# A minibinder for a phosphomevalonate dehydratase small subunit-like domain

The target is a bacterial protein containing a phosphomevalonate dehydratase small subunit-like domain, and the sequence used here may cover just one domain of it.

Target sequence: MTAPQAAETFACHKISGGAASGEVLFSQDDICFYLCDPETGQVIEDGHCLHGVSVSGKILVFPSGKGSSVVQTDGLYQLAMRGNAPKAVVVQHPDTVLVATCIILDVPMVDRVEAAFYEQVKTGDTVQVDASSGVIQLIGRA

The starting design is a minibinder of 68 residues: MFLFTKEFYKVLKKHGVKRDSKLGIELYKTFSFSFKKFVKRLNADDEEQLEIIQFLMGKLNETLDFFQ

Modelled complex:
Amino acid sequence: MTAPQAAETFACHKISGGAASGEVLFSQDDICFYLCDPETGQVIEDGHCLHGVSVSGKILVFPSGKGSSVVQTDGLYQLAMRGNAPKAVVVQHPDTVLVATCIILDVPMVDRVEAAFYEQVKTGDTVQVDASSGVIQLIGRA
Amino acid sequence: MFLFTKEFYKVLKKHGVKRDSKLGIELYKTFSFSFKKFVKRLNADDEEQLEIIQFLMGKLNETLDFFQ
Repeated sequence: MTAPQAAETFACHKISGGAASGEVLFSQDDICFYLCDPETGQVIEDGHCLHGVSVSGKILVFPSGKGSSVVQTDGLYQLAMRGNAPKAVVVQHPDTVLVATCIILDVPMVDRVEAAFYEQVKTGDTVQVDASSGVIQLIGRA
Repeated sequence: MFLFTKEFYKVLKKHGVKRDSKLGIELYKTFSFSFKKFVKRLNADDEEQLEIIQFLMGKLNETLDFFQ
């Protein structure tokens, strides 16, 4: 059970239930899943901070979704069908389209994560997001 | 499609969301697109389409609970 630096936990608010563990990937920019290559999970949006980086299997942390109801939903759907969707989504500003899409596709989703999470957790760290219980647990540092 | 739309607005009404509200419009676009995608992917017959509708109405209830 124990980890050095103690297993740190951070409260959060459930949007779409479920739990997943994985490598954290922080994005400073909003995400439109349609602008990811469904075959690789790589962000292909020009000028995006994650351009060329795969979201596949990640605990993806970003400010907000973007794109139309059709575009965002289709983007995440195509990723999911190829096994390249993120394992969980952590947002600061949940929008209607992203919320509905994650619920439809059973992608765990949370918001309102404690500020300490953003201060202490970095891209490459491993966490468990338990959306159903409203907790994120730091499992390992990169 | 007629049955999906009928069931969709029945759920919206149950939650007190007006069909011409911003939330109602955005959810209809999202859910109707998803319905069409699932039907096409599965080449769904009439019975399978009813199952997809039932599945999506469950998801719609969950989504609306979040926005209440």

The site is mostly helical. One stretch of the target presents Ser69, Val70, Thr73, Asp74, Tyr77 and Met81, while a largely nonpolar stretch presents Thr96, Val97, Val99, Ala100, Ile103 and Ile104. His13 and Ile15 on a strand and Asp106 in a loop complete the surface, which the binder meets with its helices 2 and 3.

All structures and binding outcomes here come from computer prediction, not from measurement. Each round changes the binder and compares it with the reference, the best design up to that point, which is initially the starting design.

## Helix 2 and the target's helical face

Round 1 makes the change F31Y, which likely ties with the reference on predicted binding. The binder's Phe31 rests against the target's Ile104, and tyrosine does the same. The ring appears to be what serves this nonpolar contact, and the added hydroxyl finds no partner on the target. The reference keeps phenylalanine.

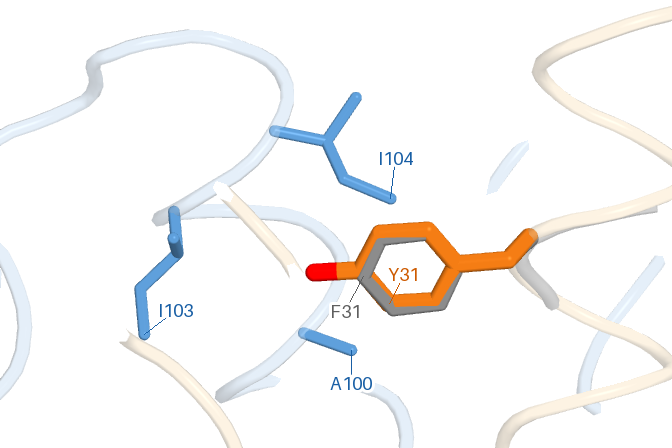
Close-up of F31Y with the target's Ala100, Ile103 and Ile104, showing the old side chain in gray, the new one in orange and target residues in blue. Only one of the repeated predictions is pictured each time, with dashes for its possible hydrogen bonds; the description keeps to bonds found in a majority of the models.

With K37H applied in round 2, predicted binding is reduced. The binder's Lys37 forms a salt bridge with the target's Asp74 and lies against Tyr77. Histidine keeps the Tyr77 contact but loses the bridge. It is shorter than lysine and mostly uncharged at neutral pH, which plausibly makes it a poor partner for the aspartate. The change is dropped.

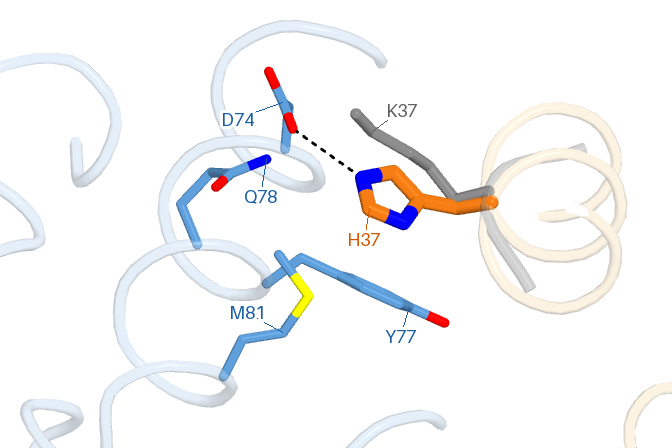
Close-up of K37H with the target's Asp74, Tyr77, Gln78 and Met81.

The binder bearing L27K, in round 3, is predicted to underperform the reference by a wide margin. Its original Leu27 touches the target's Thr96, at the start of the nonpolar stretch. With lysine there, the binder cannot be placed reliably on the target, so the new contacts are unknown. One possible cause is the cost of burying a charge where leucine fits. Leu27 stays.

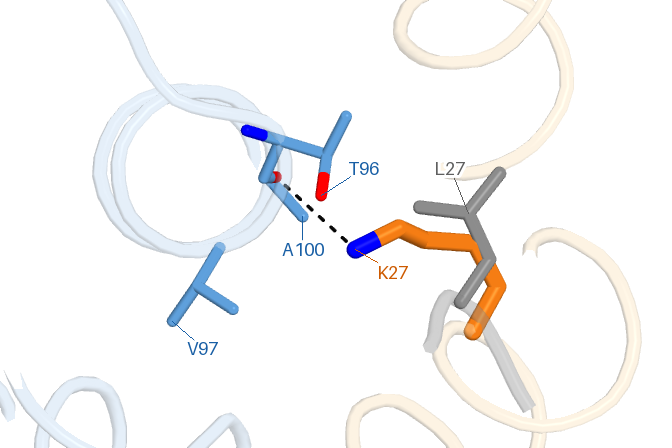
Close-up of L27K with the target's Thr96, Val97 and Ala100.

## Helix 3 and the neighbouring face of helix 2

Against the reference, L56I in round 4 likely loses on predicted binding. The binder's Leu56, in helix 3, reaches the target's Ile104, whereas isoleucine makes no consistent contact with the target. The binder's Phe31 picks up the target's Ala100, evidently without making up the loss. Leucine and isoleucine are equally large, so shape is the likely issue: isoleucine branches closer to the backbone. The change is not kept.

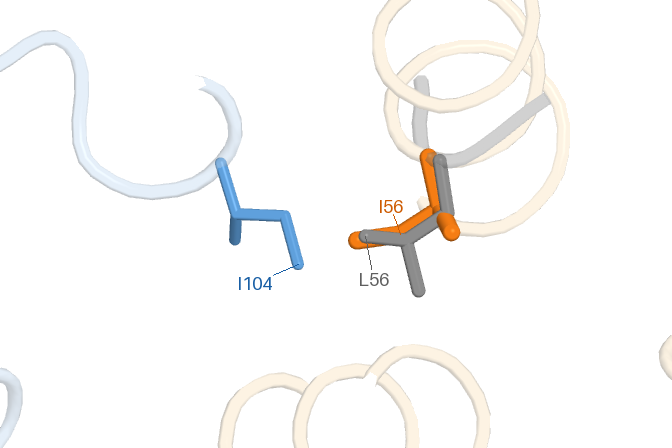
Close-up of L56I with the target's Ile104.

With F66L applied in round 5, binding is expected to be maintained. The binder's Phe66 spans the target's His13, Ile15 and Val99, while leucine touches only Ile15. A hydrogen bond from the binder's Glu26 to the target's Thr96 also disappears. These losses have no clear cost, suggesting that a smaller nonpolar side chain can suffice beside the strand. The tie leaves the reference as it is.

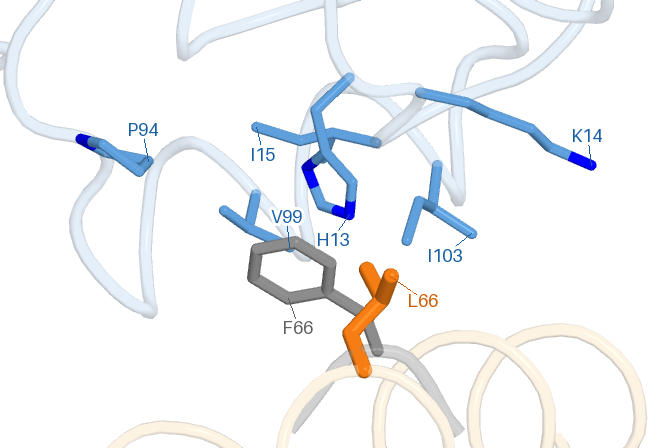
Close-up of F66L with target residues including His13, Ile15 and Val99.

In round 6, the binder bearing F33K falls far behind the reference in predicted binding. Phe33, in helix 2, covers the target's Val70, Thr73 and Asp74, but lysine only grazes Val70. Despite its positive charge it forms no salt bridge with Asp74, although the binder's Lys37 adds a packing contact there. This patch seems to need the broad face of a ring, and Phe33 is retained.

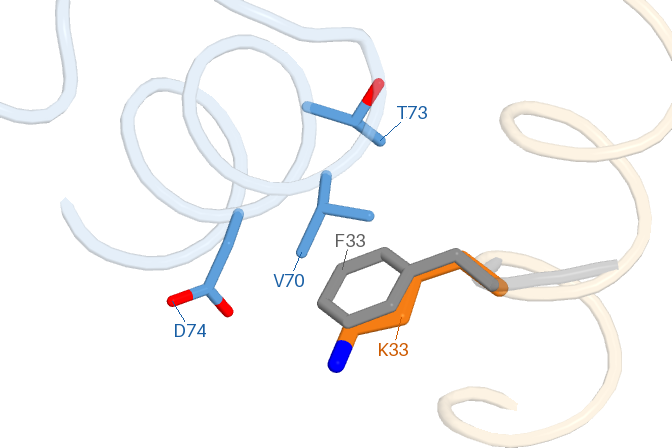
Close-up of F33K with the target's Val70, Thr73 and Asp74.

Against the reference, T63Y in round 7 is predicted to lose heavily. The binder's small Thr63 sits against the target's Ala100. Tyrosine reaches further, touching Val99, Ala100 and Ile103 and hydrogen bonding to Thr96.

Other binder residues shift, however. Leu23 loses the target's Thr96, Phe66 trades His13 and Val99 for Lys14, and Phe67 picks up Ile15. The ring probably pushes helix 3 out of its close fit, costing more than the new contacts return. Thr63 stays.

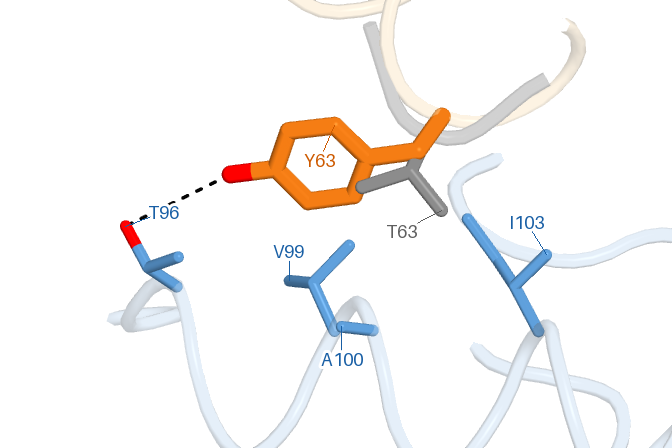
Close-up of T63Y with the target's Thr96, Val99, Ala100 and Ile103.

## The nonpolar stretch and its charged borders

With L27K and L56I applied together in round 8, predicted binding is sharply reduced. The pair replaces the binder's leucines facing the target's Thr96 and Ile104, and no dependable placement of the binder emerges. Each change is unfavorable alone, and L27K by itself produces the same uncertainty, so it could account for this result. Neither is kept.

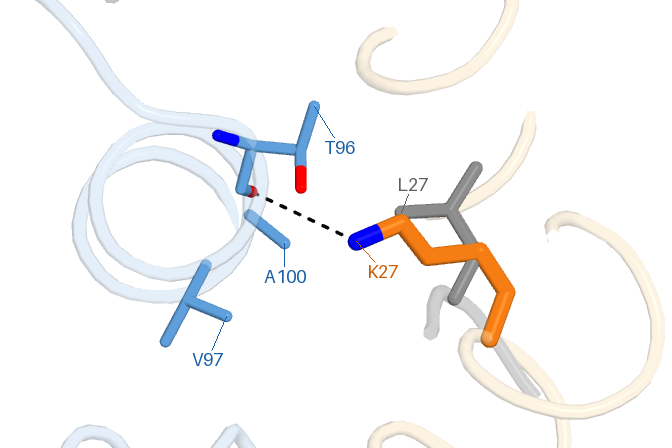
Close-up of L27K, from the paired change, with the target's Thr96, Val97 and Ala100.

The binder bearing K59R and F66L, in round 9, is predicted to underperform the reference badly. Its original Lys59 hydrogen bonds to the backbone of the target's Ile103, lies along Ile103 and Ile104, and forms a salt bridge with Asp106. Arginine preserves all of this except the Ile104 contact. The binder's Leu66 again touches only the target's Ile15.

Because F66L alone is a tie, suspicion falls on K59R or on the combination. Arginine's wider tip may fit less well, but the contacts do not fully explain so large a drop. Both changes are discarded.

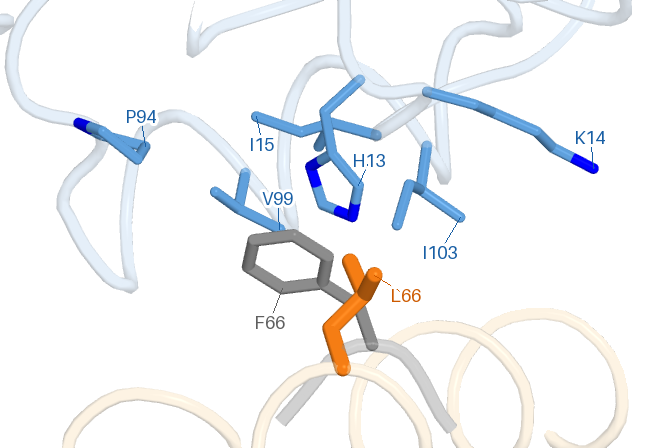
Close-up of F66L, made alongside K59R, with target residues including His13, Ile15 and Val99.

Against the reference, K37P with F66Y in round 10 likely loses by a large margin in predicted binding. Proline at binder position 37 still touches the target's Tyr77 but gives up the Asp74 salt bridge. Tyr66 retains the phenylalanine's contacts with the target's His13, Ile15 and Val99. Elsewhere, the binder's Thr30 gains a hydrogen bond to Ser69 and a contact with Ala100, while its Leu56 loses Ile104.

The missing bridge echoes K37H, and proline can also distort a helix. That makes K37P the likelier cause, though the round does not isolate it. The reference is unchanged.

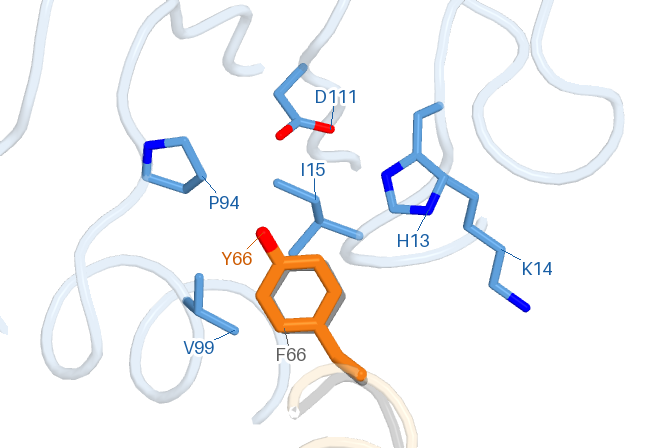
Close-up of F66Y, made alongside K37P, with target residues including His13, Ile15 and Val99.

## Along helix 2, facing the target's Tyr77 and Ser69

With F38P applied in round 11, predicted binding is maintained. The binder's Phe38 lies against the target's Tyr77 and Ile104. Proline gives up that packing, and a backbone hydrogen bond to Tyr77 appears instead. Exchanging a large ring for proline in a helix would usually be costly, and the contacts do not make clear why it is tolerated here. The reference keeps Phe38.

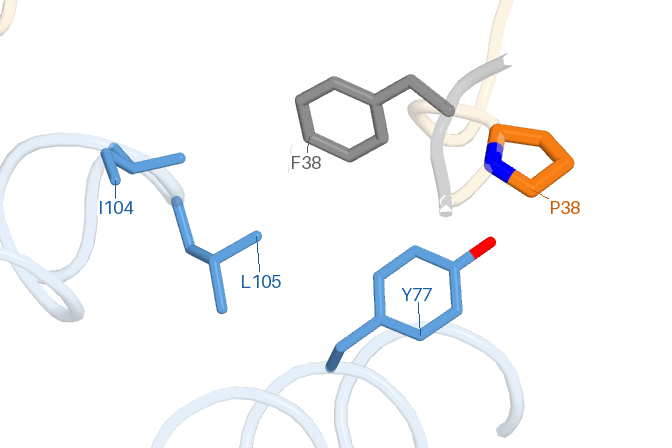
Close-up of F38P with the target's Tyr77, Ile104 and Leu105.

In round 12, the binder bearing T30D is predicted to do far worse than the reference. Its Thr30 touches the target's Thr73, whereas aspartate touches Val97, and the binder's Leu23 loses Thr96. The carboxylate ends up beside a nonpolar side chain with no salt bridge to offset its removal from water, which probably explains the penalty. The change is dropped.

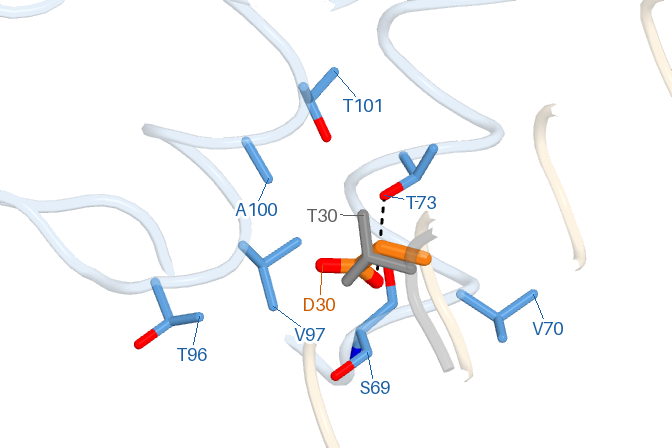
Close-up of T30D with target residues including Thr73, Thr96 and Val97.

Against the reference, T30V in round 13 likely wins on predicted binding. Valine has nearly the shape of threonine, with a methyl group in place of the hydroxyl. It keeps the contact with the target's Thr73 and adds Ser69, Val97 and Ala100, linking the two helical stretches of the site. Together with T30D, this suggests a sheltered spot that prefers a compact nonpolar group. The T30V design becomes the reference.

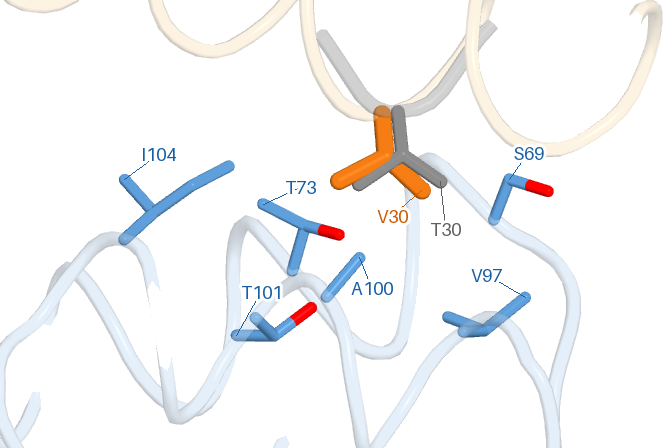
Close-up of T30V with target residues including Ser69, Thr73, Val97 and Ala100.

With K29E and E48Q applied in round 14, binding is predicted to be enhanced. In the reference, the binder's Lys29 touches the target's Ser69. Glutamate keeps that contact and adds a hydrogen bond, for which a carboxylate and a serine hydroxyl are well matched. Binder position 48, in helix 3, has no lasting contact with the target as either glutamate or glutamine.

The hydrogen bond is the visible candidate for the gain, but an indirect effect of E48Q cannot be excluded. Both changes join T30V in the new reference.

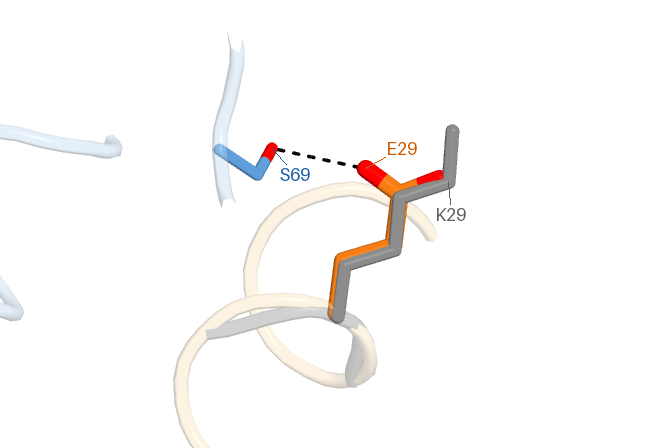
Close-up of K29E, made alongside E48Q, with the target's Ser69.

## The rim and centre of the site

The binder bearing F31W and F66T, in round 15, is predicted to fall well short of the reference. Trp31 keeps the contact with the target's Ile104 and adds Ala100, which the binder's Val30 loses. Thr66 touches the target's Ile15 and hydrogen bonds to its backbone, but gives up His13 and Val99. The binder's Thr63 gains Ile103.

Tryptophan may crowd the valine, or threonine may be too small and polar for a place where leucine suffices. The two effects cannot be separated, and neither change is kept.

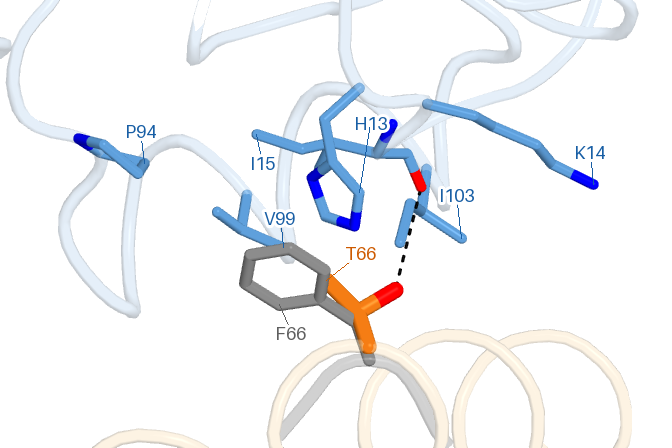
Close-up of F66T, made alongside F31W, with target residues including His13, Ile15 and Val99.

Against the reference, R41Y with F66Y in round 16 likely ties on predicted binding. The binder's Tyr41 touches the target's Met81 just as Arg41 does, and its Tyr66 keeps His13, Ile15 and Val99. Position 41 seems to offer surface for packing, with little need for a charge. The tolerance of Tyr66 here also strengthens the case against K37P in round 10. The reference stands.

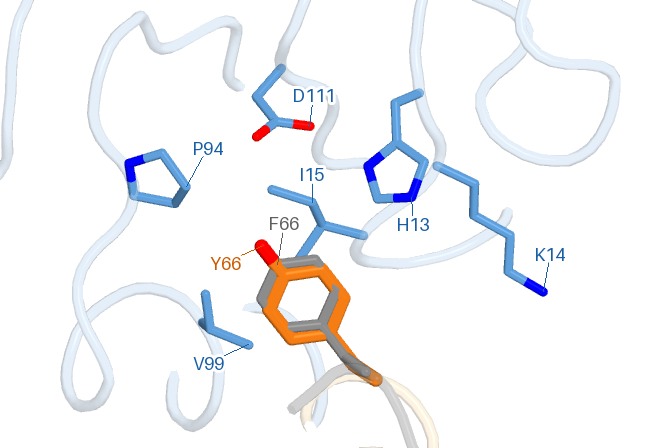
Close-up of F66Y, made alongside R41Y, with target residues including His13, Ile15 and Val99.

With E26Q applied in round 17, binding is expected to stay about the same. The binder's Glu26 touches the target's Thr96 and hydrogen bonds to it, while glutamine keeps only the packing. The same bond is lost without clear cost in round 5, so it probably contributes little. Glu26 remains in the reference.

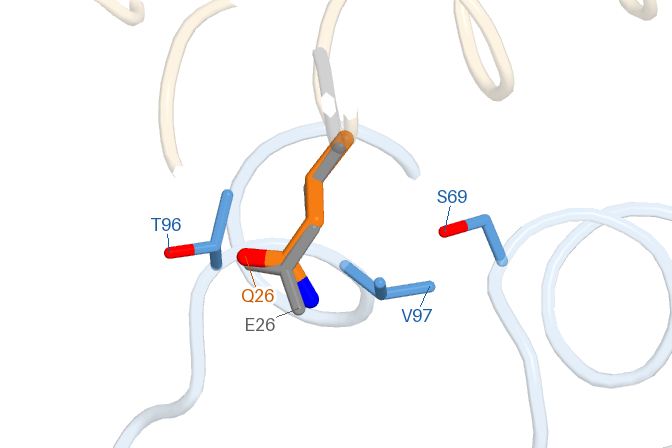
Close-up of E26Q with the target's Ser69, Thr96 and Val97.

In round 18, the binder bearing V30W and K59M is predicted to underperform the reference severely. In the reference, Val30 nestles against the target's Ser69, Val97 and Ala100, and Lys59 engages Ile103, Ile104 and Asp106. The variant has no trustworthy placement on the target. Tryptophan is probably too bulky for the valine's niche, and methionine cannot supply lysine's salt bridge, but either change or both could be responsible. They are discarded.

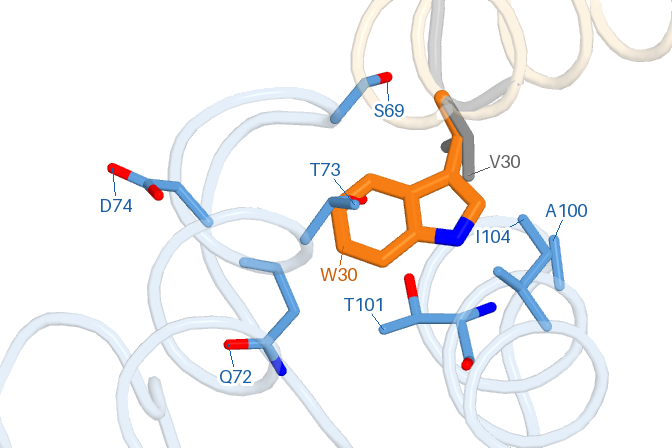
Close-up of V30W, with the variant laid onto the earlier design's pose, among target residues including Ser69, Thr73 and Ala100.

## The whole interface

The best design overall is the one from round 14, carrying K29E, T30V and E48Q. Its predicted binding is far better than that of the starting design, and its interface is modelled with confidence.

Final sequence: MFLFTKEFYKVLKKHGVKRDSKLGIELYEVFSFSFKKFVKRLNADDEQQLEIIQFLMGKLNETLDFFQ

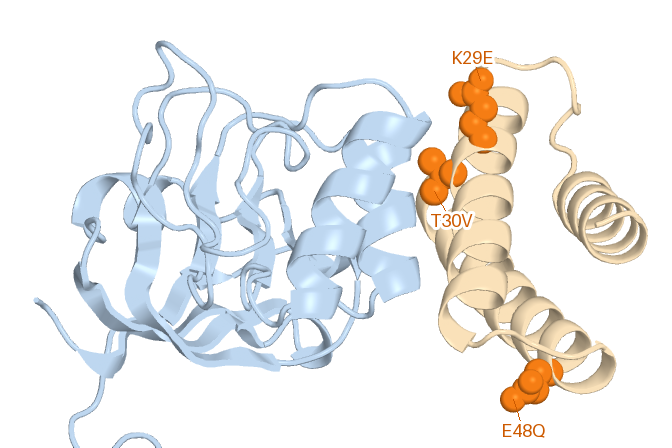
The whole final complex, with the target in pale blue, the binder in pale orange and the side chains that differ from the start as orange spheres.

## What this target wants from a binder

The predictions favor a close, mostly nonpolar fit across the target's helices. At binder position 30 they favor compact valine, facing the target's Ser69, Val97 and Ala100. Around it they favor Leu27 against Thr96, Phe33 over Val70 and Thr73, Leu56 against Ile104, and a small residue such as Thr63 opposite Ala100.

At the borders, the predictions favor lysine at binder positions 37 and 59, paired with the target's Asp74 and Asp106. The evidence is more direct for 37, since 59 is changed only in combinations. Glu29 offers a hydrogen bond to the target's Ser69, although its benefit is seen only together with Gln48.

Other binder positions look more permissive. Position 31 accepts tyrosine, 26 accepts glutamine, 38 accepts even proline and 66 accepts leucine, while 41 and 66 accept tyrosine together. None of these improves predicted binding.

The predictions weigh against lysine at binder positions 27 and 33, aspartate at 30, isoleucine at 56, a large ring at 63 and loss of the salt bridge from 37. New contacts appear to help only when the surrounding fit survives.